The target is an HPr family phosphocarrier protein from Propionibacteriaceae.

Target sequence: MMSRTVVVADPQGVHAMLVHELCQTADEYSSSVWILTQGNRSSLARAVELLALGIRSGTPVKVVADGIDEAEALAAVCALLEFAP

Starting binder sequence: SKAILKAFIQLLKEYKEAIEKGEFSLEEVSKQLRKDILSMKPEDFAEIAEELDPEGAEEFFKLIKEIAKGASPEDMKEYLEKLLDILEKYEEQ

A model of the two together, with the target as the first chain:
Amino acid sequence: MMSRTVVVADPQGVHAMLVHELCQTADEYSSSVWILTQGNRSSLARAVELLALGIRSGTPVKVVADGIDEAEALAAVCALLEFAP
Amino acid sequence: SKAILKAFIQLLKEYKEAIEKGEFSLEEVSKQLRKDILSMKPEDFAEIAEELDPEGAEEFFKLIKEIAKGASPEDMKEYLEKLLDILEKYEEQ
Repeated sequence: MMSRTVVVADPQGVHAMLVHELCQTADEYSSSVWILTQGNRSSLARAVELLALGIRSGTPVKVVADGIDEAEALAAVCALLEFAP
Repeated sequence: SKAILKAFIQLLKEYKEAIEKGEFSLEEVSKQLRKDILSMKPEDFAEIAEELDPEGAEEFFKLIKEIAKGASPEDMKEYLEKLLDILEKYEEQ
């Protein structure tokens, strides 16, 4: 199990299109991936719940990946969050 | 709270827009919509249904069941539009 804290760079925060990219990217890996922020947790397998968190730009989020490919999954998801499109 | 309802409506609107703009194929959106539905918890559906009148809630669950079964892409577009028709009027009220 690996984790990393990143700051959400997208000016619109974690909006619908970013949620799709996050969930699609996480689905490419066998590892489970989730986000912890502001006392809340959301799996990247649950797009509607992730979007409902209303994560704004500049929010620190802890990304957690657990599985055989956890390092690759963590890196890919963190890149989407910390680099603006 | 309407957070789940509003998030679900926003995803449906984004999917409809993506199809109309040609950014995603109907098949791609249909697969993703089904996946989103299958990943939702019973509590999420209950929260949405609580905002609807009884007739709207009945139709909502019928559409959810059809989507979960894996309808054709053409049927999925129809179901997406019907879901928006039911849900959008409750987004603000």

All structures and all effects of sequence changes are computed predictions, not measurements.

## Variant 1

For the A3E/K41D variant, binding probably deteriorates relative to the starting binder, the first reference. Binder loop residue K41 lies against target R46 and forms a salt bridge with target E49, while A3, in helix 1, only grazes target A52. The variant cannot be placed reliably, but aspartate at 41 would plausibly turn attraction to E49 into repulsion.

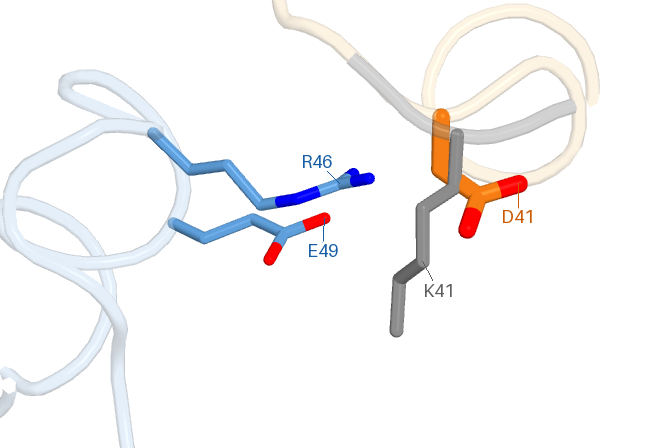
K41D beside target R46 and E49, with the old side chain gray, the new one orange and target residues blue. Only one of the repeated predictions is pictured each time, with dashes for its possible hydrogen bonds; the text counts only contacts that most of the models share.

## Variant 2

The A7F/D36I/S39W/M40Y variant is predicted to bind about as well as the reference, which is retained. The binder shifts position. In helix 1, F7 reaches target A16, V19, A47, V48 and L51. In helix 2, I36 meets target H20, and W39 exchanges serine's hydrogen bonds to target A45 and R46 for packing against H20, C23 and Q24. Binder loop residue 40 leaves target V48. Gains and losses appear to cancel.

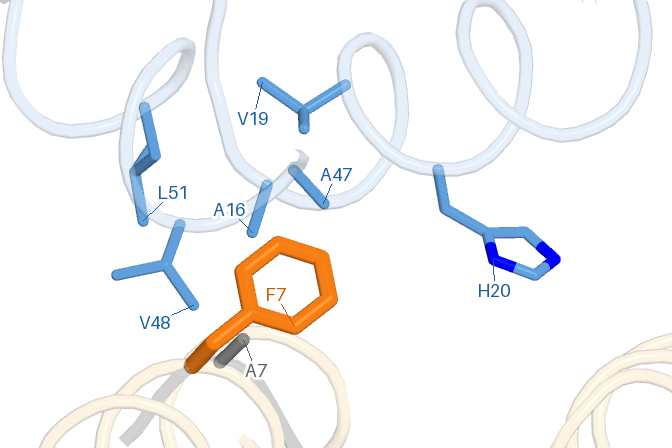
A7F among target A16, V19, V48 and L51, with the old binder laid onto the new pose.

## Variant 3

E14D/Q32L/D36F/D44E versus the reference: much weaker predicted binding. No dependable arrangement emerges. Shortening binder E14, which touches target A16 from helix 1, could contribute, as could a bulky ring at 36, where aspartate just brushes target H20 and A47.

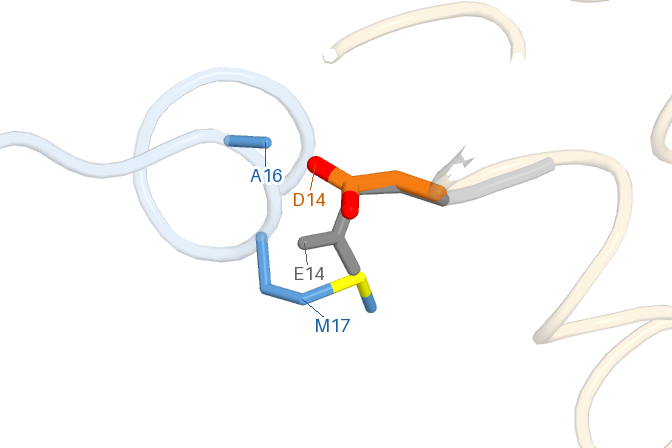
E14D near target A16 and M17, overlaid on the reference pose.

## Variant 4

For A7W/Q10W/S39E/K41Y, binding probably deteriorates sharply. Binder A7 and Q10 both rest against target L51, where two tryptophans may not fit. The substitutions also remove the side chains that bond to the target's A45 backbone and E49. With the variant's placement uncertain, these possible causes cannot be separated.

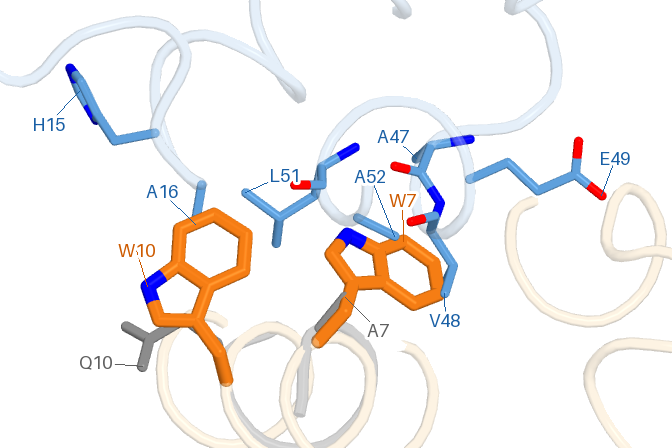
Q10W and A7W near target A16, L51 and A52, overlaid on the reference pose.

## Variant 5

Built from the reference, E14N/S39Y is predicted to be much the weaker binder. Its contacts cannot be assigned. Tyrosine is unlikely to reproduce serine's close hydrogen bond to the target A45 backbone, and asparagine shortens the side chain facing target A16.

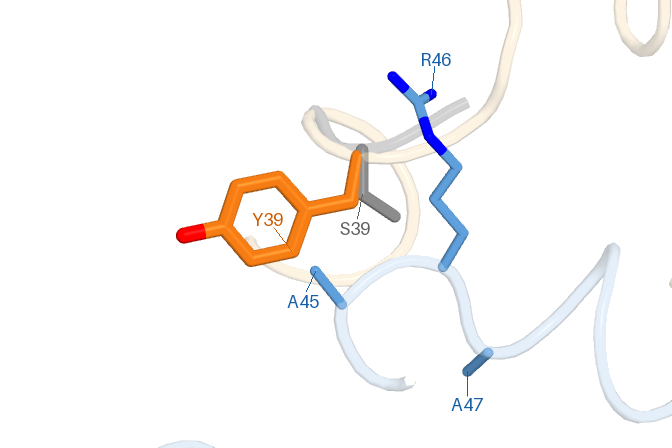
S39Y beside target A45, R46 and A47, overlaid on the reference pose.

## Variant 6

A3I/Q32R versus the reference: roughly equivalent in predicted binding. Binder I3 now rests on target A52, and R32, in helix 2, hydrogen-bonds to target Q24. However, binder I4 and L11 lose contact with target E49 and L51, respectively, perhaps offsetting those gains. Neither substitution is kept.

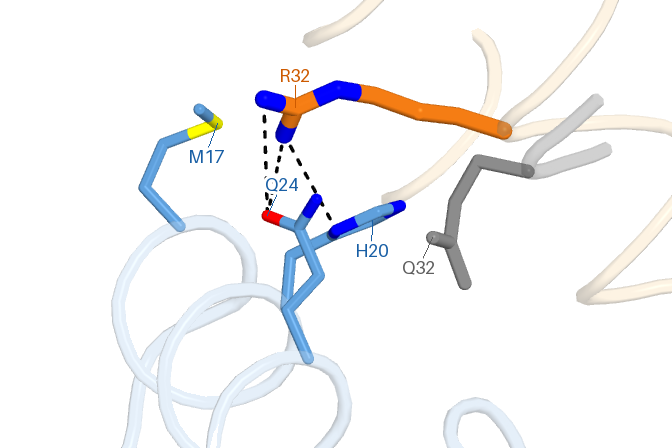
Q32R with target M17, H20 and Q24.

## Variant 7

For the K41S/L80M variant, binding probably improves greatly. Serine gives up the salt bridge to target E49, and M80, in helix 5, makes no stable target contact. The gain appears elsewhere, as binder E14 forms hydrogen bonds to target H15 and the A16 backbone. Backbone amides at the start of a helix are good partners for a carboxylate.

A smaller residue at 41 may let the binder settle into this arrangement, although an indirect effect of M80 cannot be excluded. This variant becomes the reference.

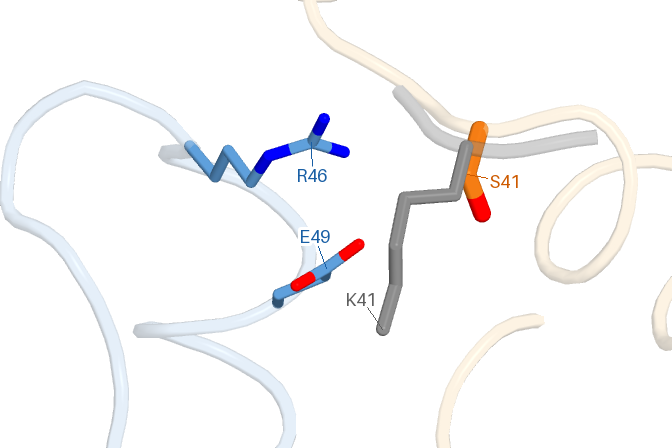
K41S beside target R46 and E49.

## Variant 8

The A7E/L11F/Q32L/D36E variant is expected to bind far more weakly than the new reference. It has no reliable placement. A7E would press a charge against nonpolar target L51 and A52, and L11F adds bulk one turn along helix 1. Leucine also cannot make the hydrogen bond that binder Q32 now forms with target H20.

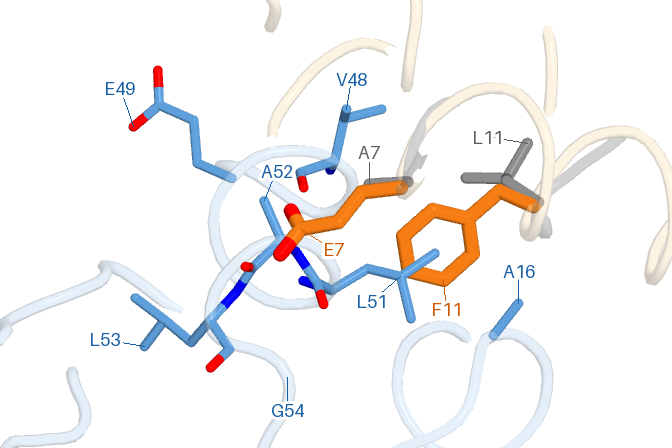
L11F and A7E near target V48, L51 and A52, overlaid on the reference pose.

## Variant 9

A7V/L11I/E14H/M40R versus the reference: far weaker, by prediction. The new contacts are uncertain, but there are several suspects. The binder loses its E14 carboxylate, gains a charge beside target V48, and faces target L51 with β-branched residues, which suit helices less well.

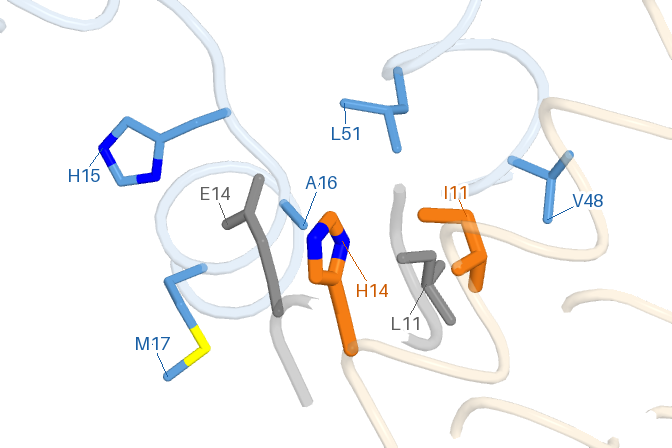
E14H and L11I with target H15, A16, M17, V48 and L51.

## Variant 10

For E14K/A18R, binding probably falls steeply. Binder E14 hydrogen-bonds to target H15 and the backbone of A16 and M17, and lysine cannot replace it as an acceptor. Farther along helix 1, arginine replaces an alanine lying against target M17. The variant finds no convincing position.

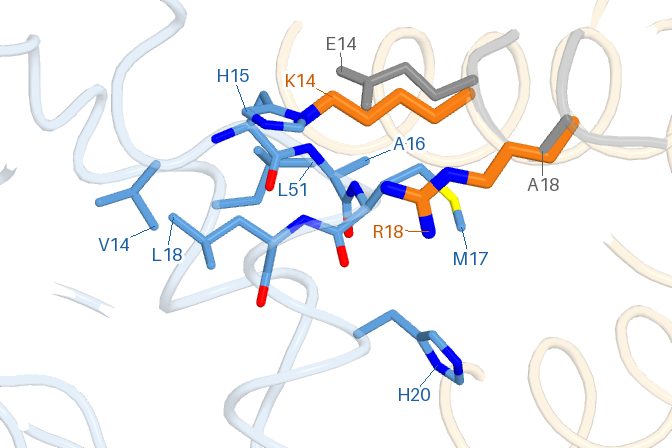
E14K and A18R near target H15, A16 and M17, overlaid on the reference pose.

## Variant 11

Made from the reference, Y15E/D44K is predicted to be by far the weaker binder. Lysine at 44, in helix 3, might seem a natural partner for target E49, yet scarcely reaches it. In helix 1, E15 loses tyrosine's packing against target M17, and binder E14 loses its bonds to target H15 and A16. The aromatic ring may help hold this region in place.

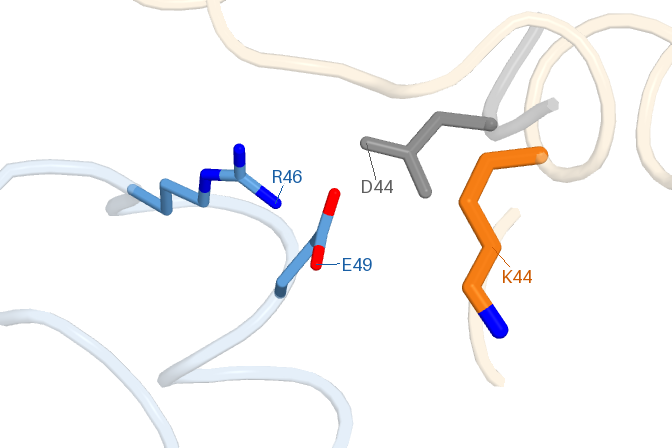
D44K near target R46 and E49.

## Variant 12

E14N/A18M versus the reference: weaker predicted binding. N14 still touches target A16 but makes none of glutamate's hydrogen bonds. Binder M18 reaches target M17 and H20, while binder Y15 and F24 lose their hold on M17. The new packing apparently fails to cover these losses.

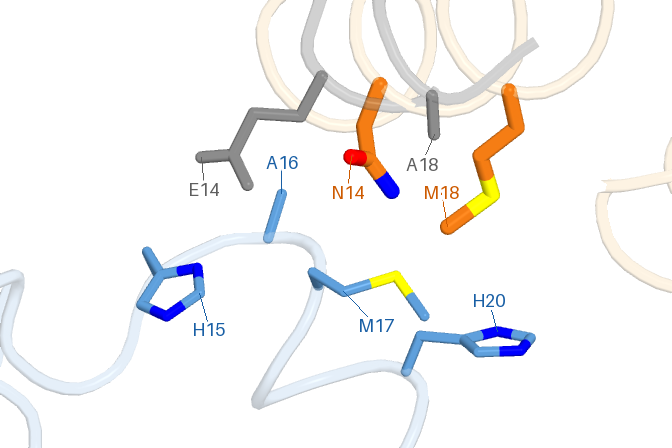
E14N and A18M with target H15, A16, M17 and H20.

## Variant 13

For the F8L/F24L variant, binding probably deteriorates severely. L8, in helix 1, makes closer contact with target V48, but loop residue L24 loses phenylalanine's contacts with target M17 and H20. Binder E14 again parts from target H15 and A16, suggesting that its hydrogen bonds depend on the surrounding packing.

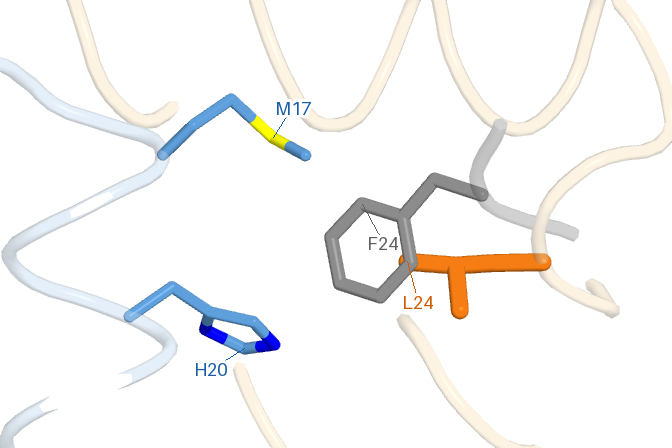
F24L near target M17 and H20.

## Variant 14

The A3R/Y15F/Q32M/D44S variant is predicted to bind more strongly than the reference. S44 replaces a like-charge encounter with target E49 by a hydrogen bond, and the binder's S41 backbone also bonds to that glutamate. Binder R3, F15 and M32 lie against target A52, M17 and H20, respectively. Relief of repulsion is a plausible explanation, though no substitution is tested alone. All four pass into the new reference.

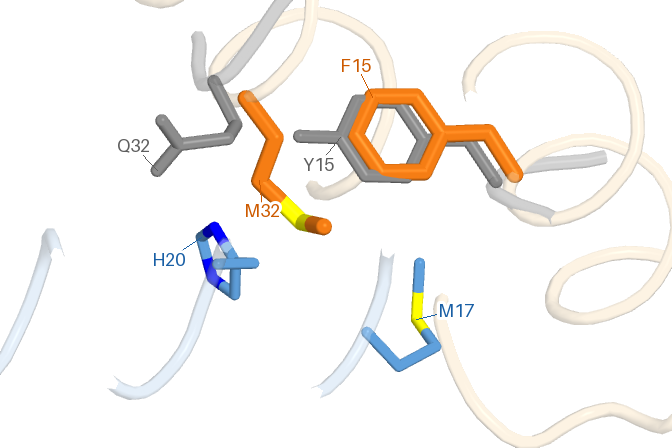
Q32M and Y15F beside target M17 and H20.

## Variant 15

L11F/S41V versus the reference: expected to be weaker. F11 extends leucine's contact with target L51 to A16, V19, H20, A47 and V48, yet binder E14 loses its bonds to target H15 and A16. V41 keeps the backbone bond to target E49 but lacks serine's hydroxyl. Broader nonpolar contact seems a poor exchange for these hydrogen bonds.

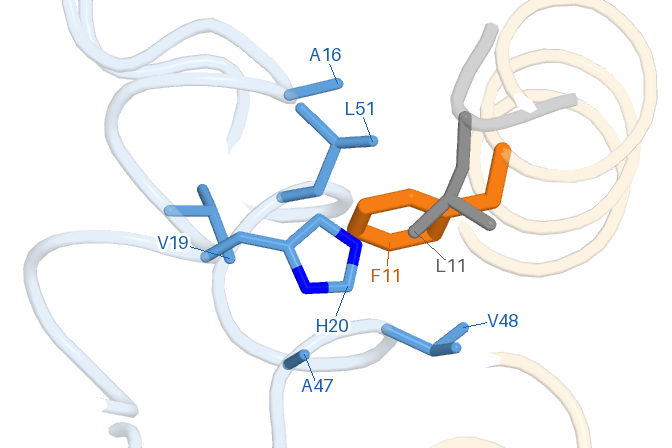
L11F among target A16, V19, H20, A47, V48 and L51.

## Variant 16

For S30G/D36A, binding probably improves. Both positions lie in helix 2, and 30 has no lasting target contact before or after. A36 only brushes target A47 and V48, while binder M32 gains contact with target M17. Removing a carboxylate beside a nonpolar surface may lower the cost of shedding water, although glycine could also contribute. This variant becomes the reference.

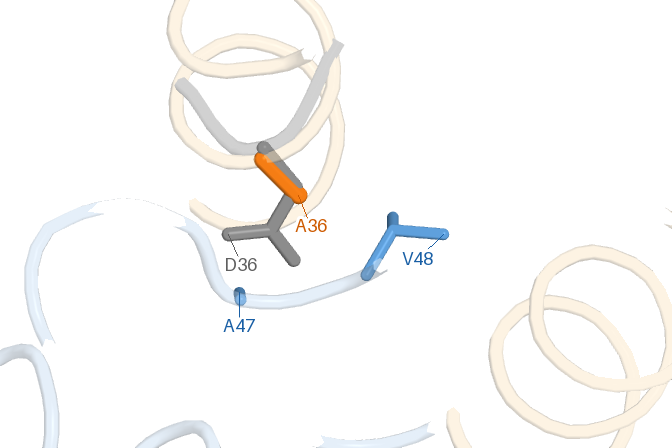
D36A beside target A47 and V48.

## Variant 17

Built from that reference, A7L/F15W is predicted to be a much weaker binder. Binder A7 already fits against target L51 and A52, and F15 against target M17. Enlarging both may crowd helix 1 away from the target, but there is no trustworthy placement to confirm this.

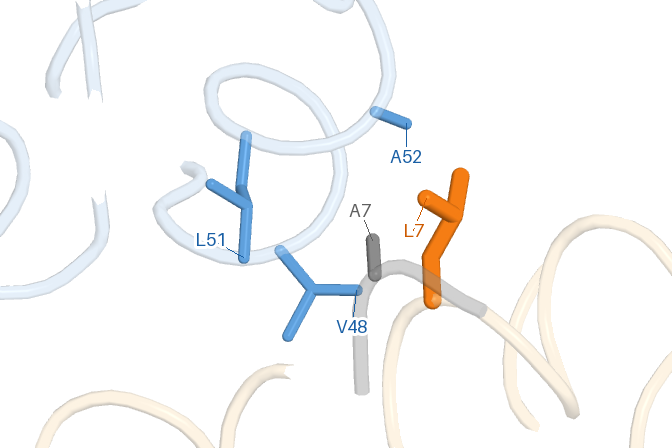
A7L near target V48, L51 and A52, overlaid on the reference pose.

## What the predictions favor

Variant 16 is the best design, with a confidently modelled interface and far better predicted binding than the start. It carries A3R, Y15F, S30G, Q32M, D36A, K41S, D44S and L80M.

Final binder sequence: SKRILKAFIQLLKEFKEAIEKGEFSLEEVGKMLRKAILSMSPESFAEIAEELDPEGAEEFFKLIKEIAKGASPEDMKEYMEKLLDILEKYEEQ

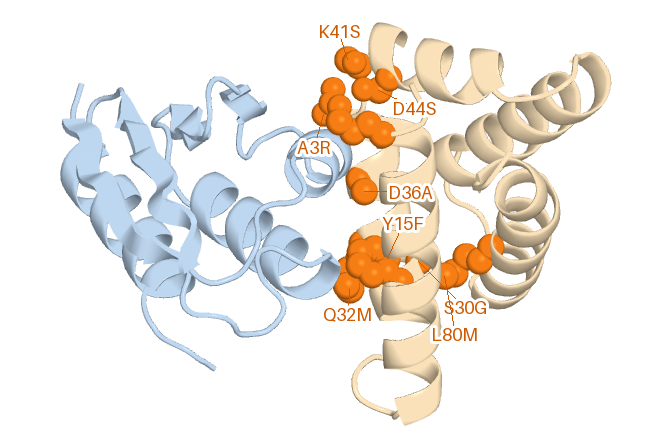
The final complex, with the target pale blue, the binder pale orange and side chains that differ from the start as orange spheres.

The predictions favor glutamate at binder position 14, bonded to target H15 and the A16 and M17 backbone. Every variant replacing it fares worse, though each has other substitutions too. Nearby, nonpolar binder F15, F24 and M32 gather around target M17. A small A7, together with F8, L11 and M40, covers the target patch formed by V48, L51 and A52.

Around target E49, the preference is for small, neutral hydrogen-bond donors, here binder S41 and S44. Binder S39 bonds to target A45 and R46, K35 pairs with target D27, and uncharged A36 sits beside target A47.

The predictions argue against acidic side chains near target E49, charges against the nonpolar patches, and loss of the rings beside target M17. Extra bulk at binder positions 7 and 11 is also best avoided: even where it adds contacts, no variant carrying it improves predicted binding.